The target was a SpoIIAA family protein from Shewanella. Its site for this antibody Fv spanned several strands, their neighboring loops and part of a helix.

Target sequence: MVSFNQQGINCTVSGCLDQEAVRSLWNGRSSILDPDTAFLWLSEIEYCDSAGVAFLLELVSTFAAKGASLKLVSPSEQLKKFIILYDLNDFFIEEAK

Starting antibody: VH: EVQLVESGGGLVQPKGSLKLSCAASGFTFSSLGMNWVRQAPGKGLEWVARITTKDGGYVTYYADSVKDRFTISRDDSQSMLYLQMNNLKTEDTAMYYCVRRGFDYWGQGTSVTVSS VL: DIQMTQSPASLSASVGETVTITCRASGNIKSKLAWFQQKQGKSPQLLVYNAGYLADGVPSRFSGSGSGTQYSLKINSLQPEDFGSYYCQHQYNYPFTFGGGTKLEIK

Predicted starting complex, target first:
Amino acid sequence: MVSFNQQGINCTVSGCLDQEAVRSLWNGRSSILDPDTAFLWLSEIEYCDSAGVAFLLELVSTFAAKGASLKLVSPSEQLKKFIILYDLNDFFIEEAK
Amino acid sequence: EVQLVESGGGLVQPKGSLKLSCAASGFTFSSLGMNWVRQAPGKGLEWVARITTKDGGYVTYYADSVKDRFTISRDDSQSMLYLQMNNLKTEDTAMYYCVRRGFDYWGQGTSVTVSS
Amino acid sequence: DIQMTQSPASLSASVGETVTITCRASGNIKSKLAWFQQKQGKSPQLLVYNAGYLADGVPSRFSGSGSGTQYSLKINSLQPEDFGSYYCQHQYNYPFTFGGGTKLEIK
């Protein structure tokens, strides 16, 4: 089960963002986030597959198309492996070291 | 690039009114919520108000110190943010900043002095 | 409302030193914390967002850390342009309160 928790300009994704979750969310994807969301927090994602990653990138693309910025922040360790494997660093923001 | 230019500040007496403006450019203004932040002379920063986007329903939020006296509004066709300030008090004396959603861009500010 | 307690209120240091400024929140703000620099006579500029993420163009000698109620801004190898005032702000819920500020002065 995946959930989206909106708080001000932040939204936190938790649970399993996989192919089945994406399938159920897809038709309503434009309404999942508050339009003024600036940061989508990924640290509470327990599991994410390639469909889940594609869904996150679709949300970013949708916000960019309307001239808004949506930043994907604080990826979980599992998601970091996907970022490295598929060379997706440009789409995710890591903490400063 | 991104520019936020405030105007409309000045000297006003207690219980008076003043309307601040902020002209925005260099980004899609209508797609981002906006804030006002103020700074009293020699003091720290205080968040004042926020307005969301048209798609978000133009929802407004206020600090308790200004609630029911100040009204934040926007005109997306002109890329303008406004702050209507009524029943002004001496503690409203401050530099007022126009600030973009993520607090990533700030204007230079407009000065408001409330003095009898 | 969540209150931000920032310390120290003022700090003197020499070029090349490392300094740390702290903020304590009265409730868990879940890393929704920003740091700003304000040079005298200028508007604030965003340094760090979401506790540890550097804003565009900010030198890597700046770093933010923390979680829950405790947060820090660290400035390594101070440069002349780093002197000024620093503010934290939480962005977790309304109102978006700021800390009281830290004035960083040349020793």
């Amino acid at each position: 089960m995946v959930s989206f928790n909106q708080q001000g300009i932040n939204c936190t994704v938790s649970g399993c963002l996989d192919q089945e979750a994406v399938r159920s969310l897809w038709n309503g994807r434009s309404s999942i986030l508050d339009p003024d969301t600036a940061f989508l927090w990924l640290s509470e994602i327990e599991y994410c597959d390639s469909a889940g990653v594609a869904f996150l990138l679709e949300l970013v693309s949708t916000f960019a198309a309307k001239g808004a910025s949506l930043k994907l922040v604080s990826p979980s360790e599992q998601l970091k492996k996907f970022i490295i494997l598929y060379d997706l660093n440009d789409f995710f923001i890591e903490e400063a070291k | 690039e991104v520019q936020l230019v405030e105007s409309g500040g000045g000297l006003v007496q207690p219980k008076g009114s003043l309307k601040l403006s902020c002209a925005a450019s260099g980004f899609t203004f209508s797609s981002l919520g906006m804030n006002w932040v103020r700074q009293a002379p020699g003091k720290g920063l205080e968040w004042v108000a926020r307005i969301t986007t048209k798609d978000g329903g133009y929802v407004t939020y206020y600090a308790d110190s200004v609630k029911d006296r100040f009204t934040i509004s926007r005109d997306d066709s002109q890329s303008m943010l406004y702050l209507q300030m009524n029943n002004l008090k001496t503690e409203d004396t401050a530099m007022y900043y126009c600030v973009r959603r993520g607090f990533d861009y700030w204007g230079q500010g407009t000065s408001v002095t409330v003095s009898s | 409302d969540i209150q931000m307690t920032q310390s120290p209120a003022s700090l003197s240091a020499s070029v090349g030193e490392t300094v740390t400024i702290t903020c304590r929140a009265s409730g868990n703000i879940k890393s929704k914390l920003a740091w700003f620099q304000q040079k005298q006579g200028k508007s604030p500029q965003l340094l760090v967002y979401n506790a540890g993420y550097l804003a565009d163009g900010v030198p890597s000698r700046f770093s933010g850390s923390g979680s829950g109620t405790q947060y820090s801004l660290k400035i390594n190898s101070l440069q002349p342009e780093d002197f000024g005032s620093y503010y934290c702000q939480h962005q977790y819920n309304y109102p978006f309160t700021f800390g009281g500020g830290t004035k960083l002065e040349i020793k």

All structures and binding outcomes were computed, with no affinity measurements behind them. Residues were numbered sequentially along each chain, and each design was built on and compared with the best so far, called the template.

The first design combined heavy-chain R101Q with light-chain K32Q and Y53T and was predicted to weaken binding greatly. Heavy-chain Arg101 had hydrogen-bonded to the target backbone at Thr37 and Ser69. Light-chain Lys32 had rested against target Asn10 and Trp41, and light-chain Tyr53 against target Val73 and Ile93. No reliable complex emerged, and the effects could not be separated.

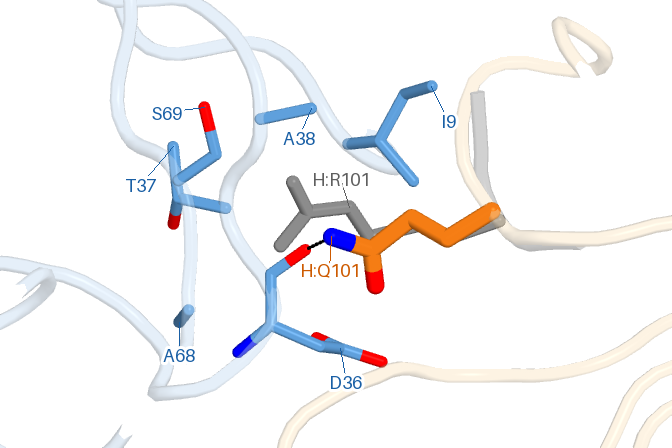
Heavy-chain R101Q near target Asp36, Thr37 and Ser69, with the old side chain gray, the new one orange and target residues blue. In every panel, a dashed line is a polar contact in that particular model; the discussion ignores those that don't recur across predictions.

Light-chain K32Q with Y92H was predicted to strengthen binding. Light-chain Gln32 kept the lysine's packing and added a hydrogen bond to target Asn10, while light-chain His92 only grazed target Gln7, where tyrosine had packed. Pairing two neutral amides plausibly helped, although neither change was tested alone. Both entered the template.

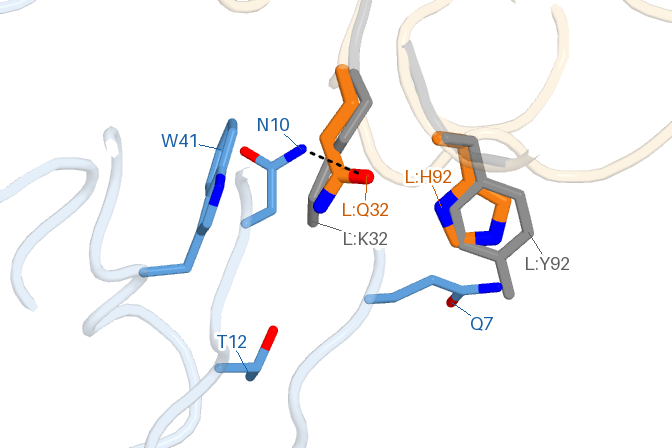
Light-chain K32Q and Y92H beside target Gln7, Asn10 and Trp41.

Heavy-chain T52A, in CDR-H2, was predicted to be harmful. Both side chains only brushed target Asp36, but heavy-chain Thr53 lost its packing there and heavy-chain Arg101 lost its salt bridge to that aspartate, suggesting an indirect effect.

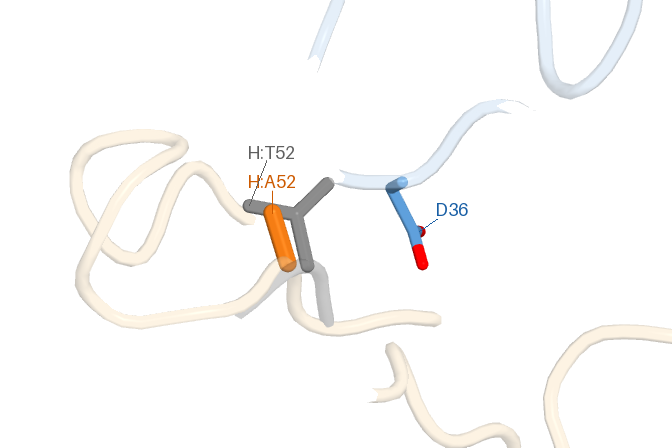
Heavy-chain T52A beside target Asp36.

Pairing heavy-chain G56I with light-chain L54M was predicted to weaken binding sharply. The glycine had lain at the edge of target Pro35, and the leucine against target Ala96. The new complex was too uncertain to interpret.

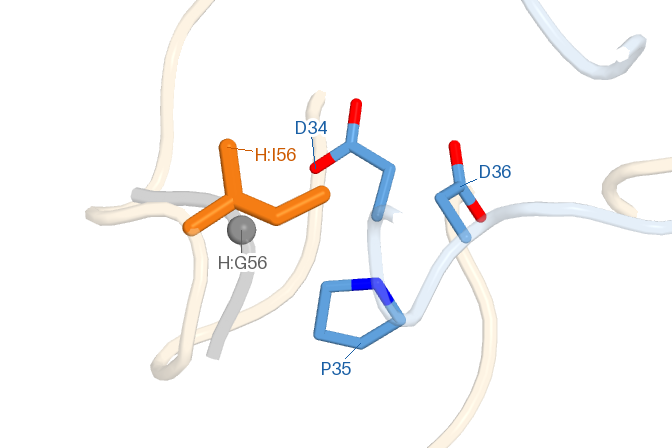
Heavy-chain G56I near target Asp34, Pro35 and Asp36.

Heavy-chain G56E with light-chain G52S and Y53M was predicted to be very harmful. In the template, light-chain Gly52 had formed a backbone hydrogen bond with target Ala96, and light-chain Tyr53 had bonded to target Ser74. No dependable binding arrangement remained to show which change mattered.

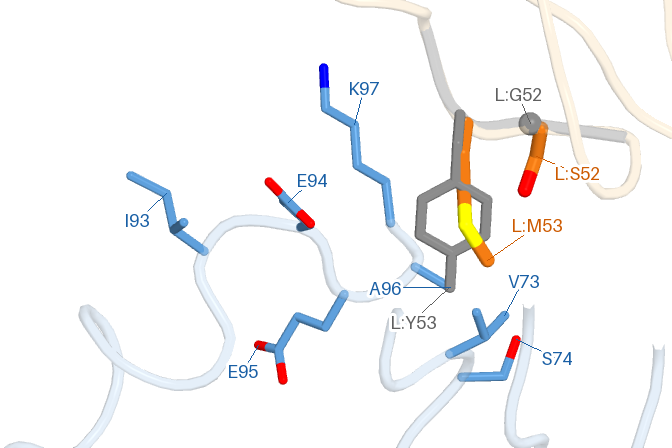
Light-chain G52S and Y53M near target Ser74, Ile93 and Ala96.

For heavy-chain G33N, in CDR-H1, the prediction was much weaker binding. The glycine backbone had hydrogen-bonded to target Asp36, and with asparagine the antibody could not be placed reliably. Such a close approach may have left little room for a side chain.

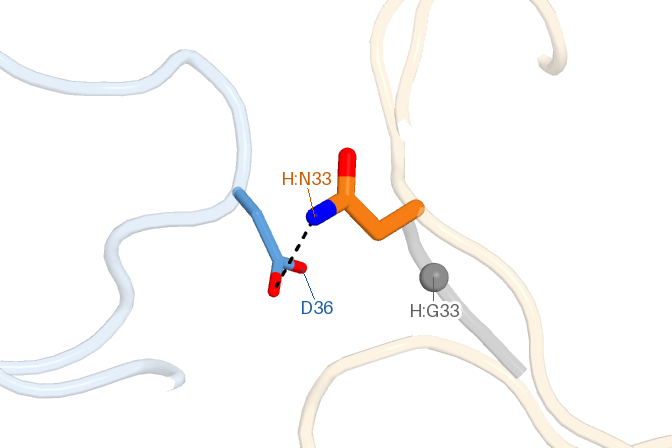
Heavy-chain G33N beside target Asp36.

Heavy-chain T52S was predicted to be harmless but offered no gain, so the template stood. Serine remained marginal to target Asp36. The heavy-chain Arg101 salt bridge disappeared, as it had with alanine, making that loss a poor explanation for alanine's penalty. The hydroxyl shared by serine and threonine may instead have supported the loop.

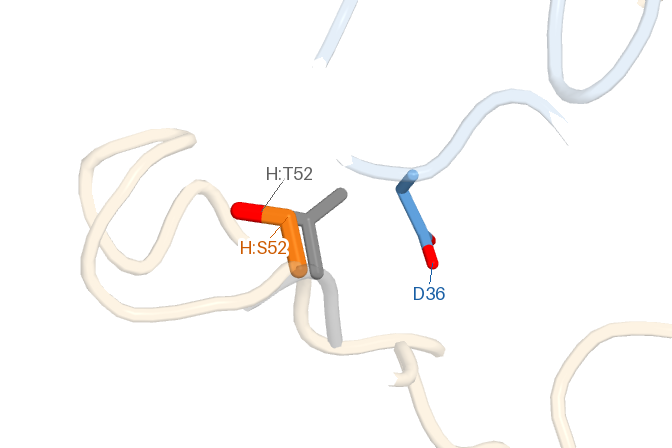
Heavy-chain T52S beside target Asp36.

On its own, heavy-chain G56R was predicted to weaken binding severely. Glycine's faint contact with target Pro35 could not explain why no credible complex formed. Since the isoleucine and glutamate designs had fared similarly, CDR-H2 probably needed glycine's small size or backbone freedom.

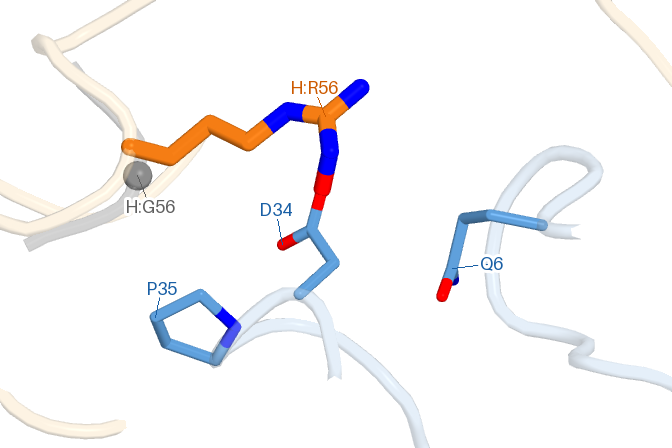
Heavy-chain G56R near target Gln6, Asp34 and Pro35.

Heavy-chain G102Y, in CDR-H3, was predicted to strengthen binding greatly. Glycine had scarcely reached target Ile9, whereas tyrosine lay against target Phe39 and Lys71. Its ring likely filled open space beside the phenyl ring and the lysine's aliphatic stem. Neighboring heavy-chain Arg101 gave up target Ile9 and Asp36, gaining packing on Ala68 and a hydrogen bond to Ser69. This design became the template.

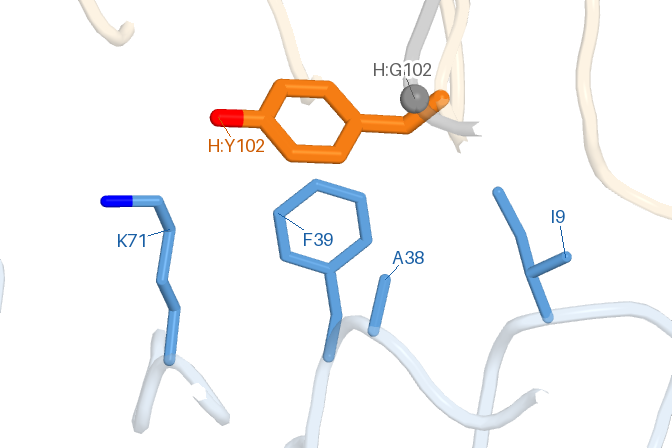
Heavy-chain G102Y among target Ile9, Ala38, Phe39 and Lys71.

Light-chain Y53T, in CDR-L2, left predicted binding about the same and was not adopted at this step. Tyrosine had covered target Val73 and Ile93 through Glu95 and bonded to the target backbone, while threonine touched only Ile93. The broader contact apparently contributed little on balance.

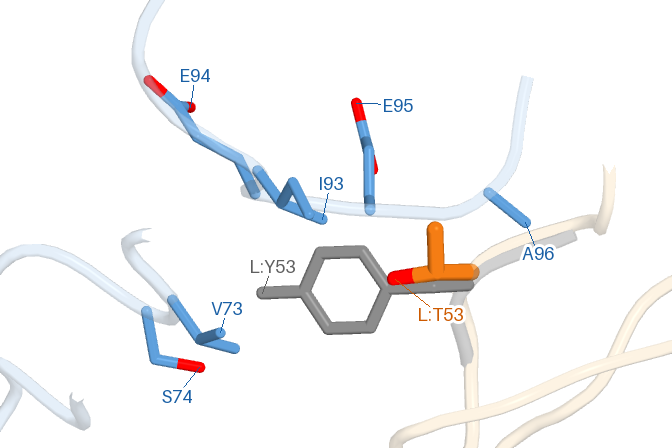
Light-chain Y53T near target Val73, Ser74, Ile93 and Glu95.

Together, heavy-chain T53A and R101K and light-chain Y49M were predicted to be very harmful. Heavy-chain Ala53 lost contact with target Asp36. Heavy-chain Lys101 still bonded to the target backbone at Thr37 and Ser69, but no longer to the Ala68 backbone or Ser69 side chain, perhaps because it lacked arginine's broad array of donors. Light-chain Met49 still met target Phe39 and Lys71, though without an aromatic ring. Any of these could have contributed.

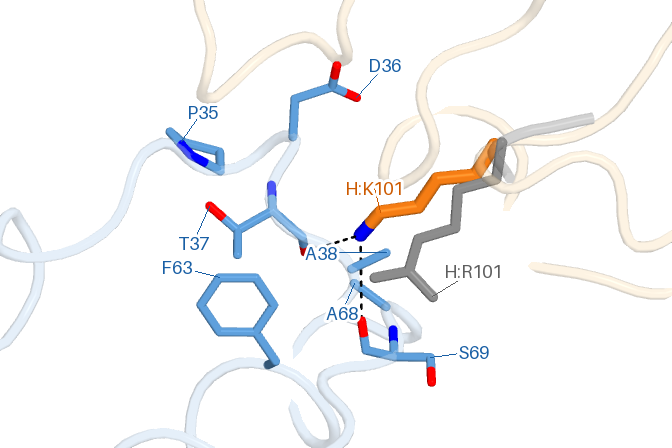
Heavy-chain R101K near target Asp36, Thr37, Ala68 and Ser69.

Heavy-chain L32F with light-chain Y53D was predicted to weaken binding substantially. Phenylalanine kept leucine's contact with target Ala68 and added Gly67, while aspartate retained only target Ile93. Light-chain Gly52 also lost its bond to target Ala96. Because threonine had shed the same tyrosine contacts harmlessly, crowding by phenylalanine or repulsion between aspartate and target Glu94 and Glu95 seemed likelier causes.

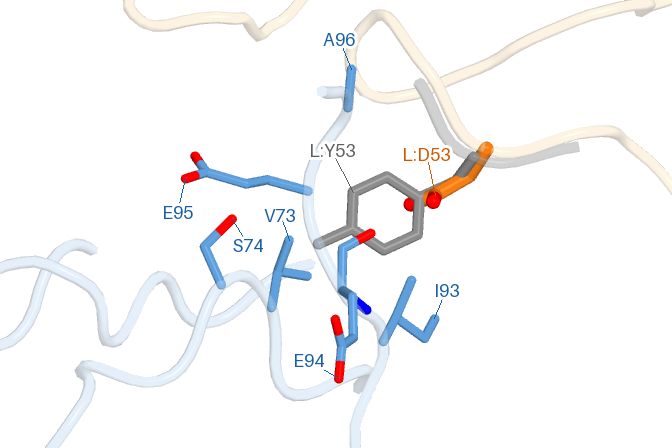
Light-chain Y53D near target Ile93, Glu94 and Glu95.

Combining heavy-chain G33D and G56L brought a large predicted loss of binding. The glycines had faced target Asp36 and Pro35, respectively, and no trustworthy complex survived their replacement. This fitted the earlier signs that neither position accepted bulk.

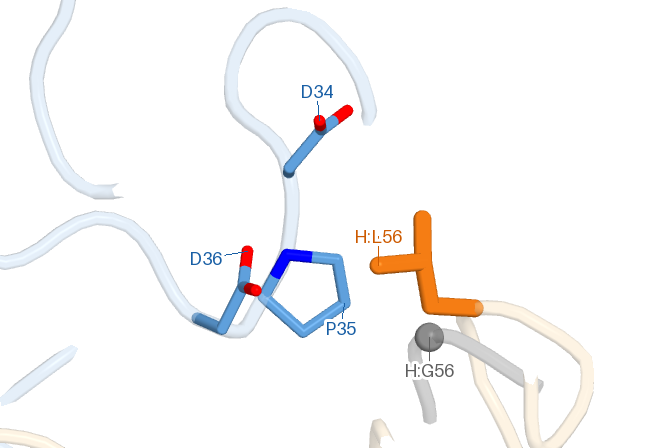
Heavy-chain G56L near target Asp34, Pro35 and Asp36.

Heavy-chain R50D with light-chain Y49M was predicted to be highly damaging. The arginine had formed a salt bridge with target Asp36, and the framework tyrosine had leaned on target Phe39 and Lys71. Charge reversal plausibly turned attraction into repulsion, but the complex was unreliable and Y49M was never tested alone.

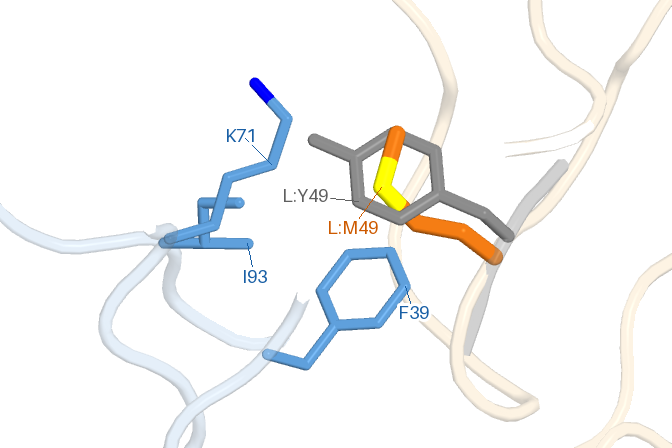
Light-chain Y49M near target Phe39, Lys71 and Ile93.

Light-chain N50V, Y53T and Q91M were jointly predicted to be helpful. Light-chain Val50 kept asparagine's contacts with target Phe39 and Trp41 and added Val73, a reasonable match for this nonpolar patch. Light-chain Thr53 again touched only target Ile93, and light-chain Met91 preserved glutamine's packing on target Ile9 and backbone bond to Asn10. A backbone bond formed between light-chain Gly66 and target Lys97, while that between light-chain Gly52 and target Ala96 was lost. No single change could be credited, and all three joined the template.

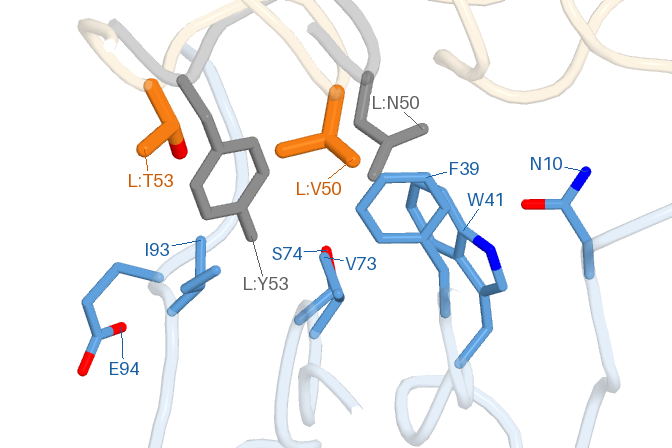
Light-chain N50V and Y53T near target Phe39, Trp41, Val73 and Ile93.

Heavy-chain S31A was predicted to be neutral and was not retained. Serine's hydrogen bond to the backbone of target Lys66 gave way to alanine packing against target Gly67, suggesting that the bond was dispensable.

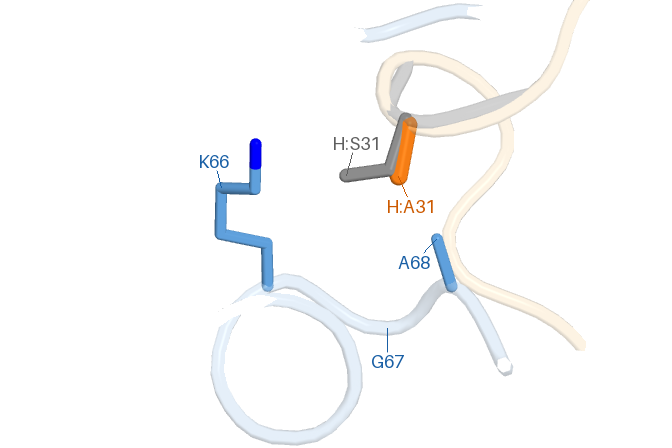
Heavy-chain S31A beside target Lys66, Gly67 and Ala68.

Heavy-chain G33H was predicted to weaken binding greatly. In place of glycine's backbone bond, histidine both packed against and hydrogen-bonded to target Asp36. However, heavy-chain Thr52 lost its packing there, and light-chain Gly66 lost its bond to target Lys97. Accommodating the ring may have displaced the wider interface.

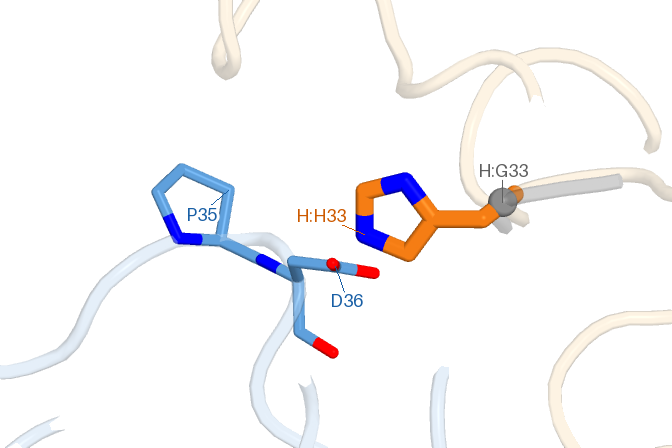
Heavy-chain G33H beside target Pro35 and Asp36.

The best design carried heavy-chain G102Y and light-chain K32Q, N50V, Y53T, Q91M and Y92H. Its interface was modelled with confidence, and it was predicted to bind far more strongly than the starting antibody.

Final antibody: VH: EVQLVESGGGLVQPKGSLKLSCAASGFTFSSLGMNWVRQAPGKGLEWVARITTKDGGYVTYYADSVKDRFTISRDDSQSMLYLQMNNLKTEDTAMYYCVRRYFDYWGQGTSVTVSS VL: DIQMTQSPASLSASVGETVTITCRASGNIKSQLAWFQQKQGKSPQLLVYVAGTLADGVPSRFSGSGSGTQYSLKINSLQPEDFGSYYCQHMHNYPFTFGGGTKLEIK

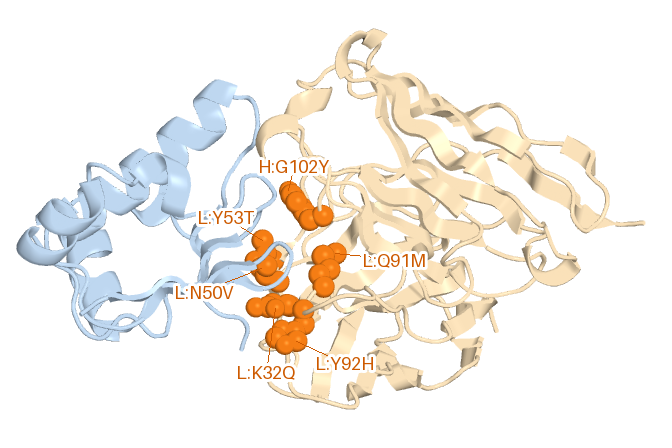
The final complex, with the target pale blue, the antibody pale orange and side chains differing from the start as orange spheres.

Overall, the predictions favored covering the target's nonpolar patch around Phe39, Trp41 and Val73. Aromatic heavy-chain Tyr102 gave the clearest gain, and light-chain Tyr49 shared that surface. Nonpolar light-chain Val50 and Met91 were favored within a combination, as was the light-chain Gln32 amide facing target Asn10. At the target's loops, the preferred designs kept heavy-chain Arg50 opposite target Asp36, heavy-chain Arg101 bonded to target Thr37 and Ser69, and a small hydroxyl side chain at heavy-chain position 52.

Heavy-chain position 31 tolerated alanine, and light-chain position 53 tolerated threonine. The predictions argued most clearly against replacing heavy-chain Gly33 or Gly56. With less certainty, because the changes came in groups, they also disfavored replacing either arginine, enlarging heavy-chain Leu32, or placing acidic side chains near target Asp36, Glu94 and Glu95.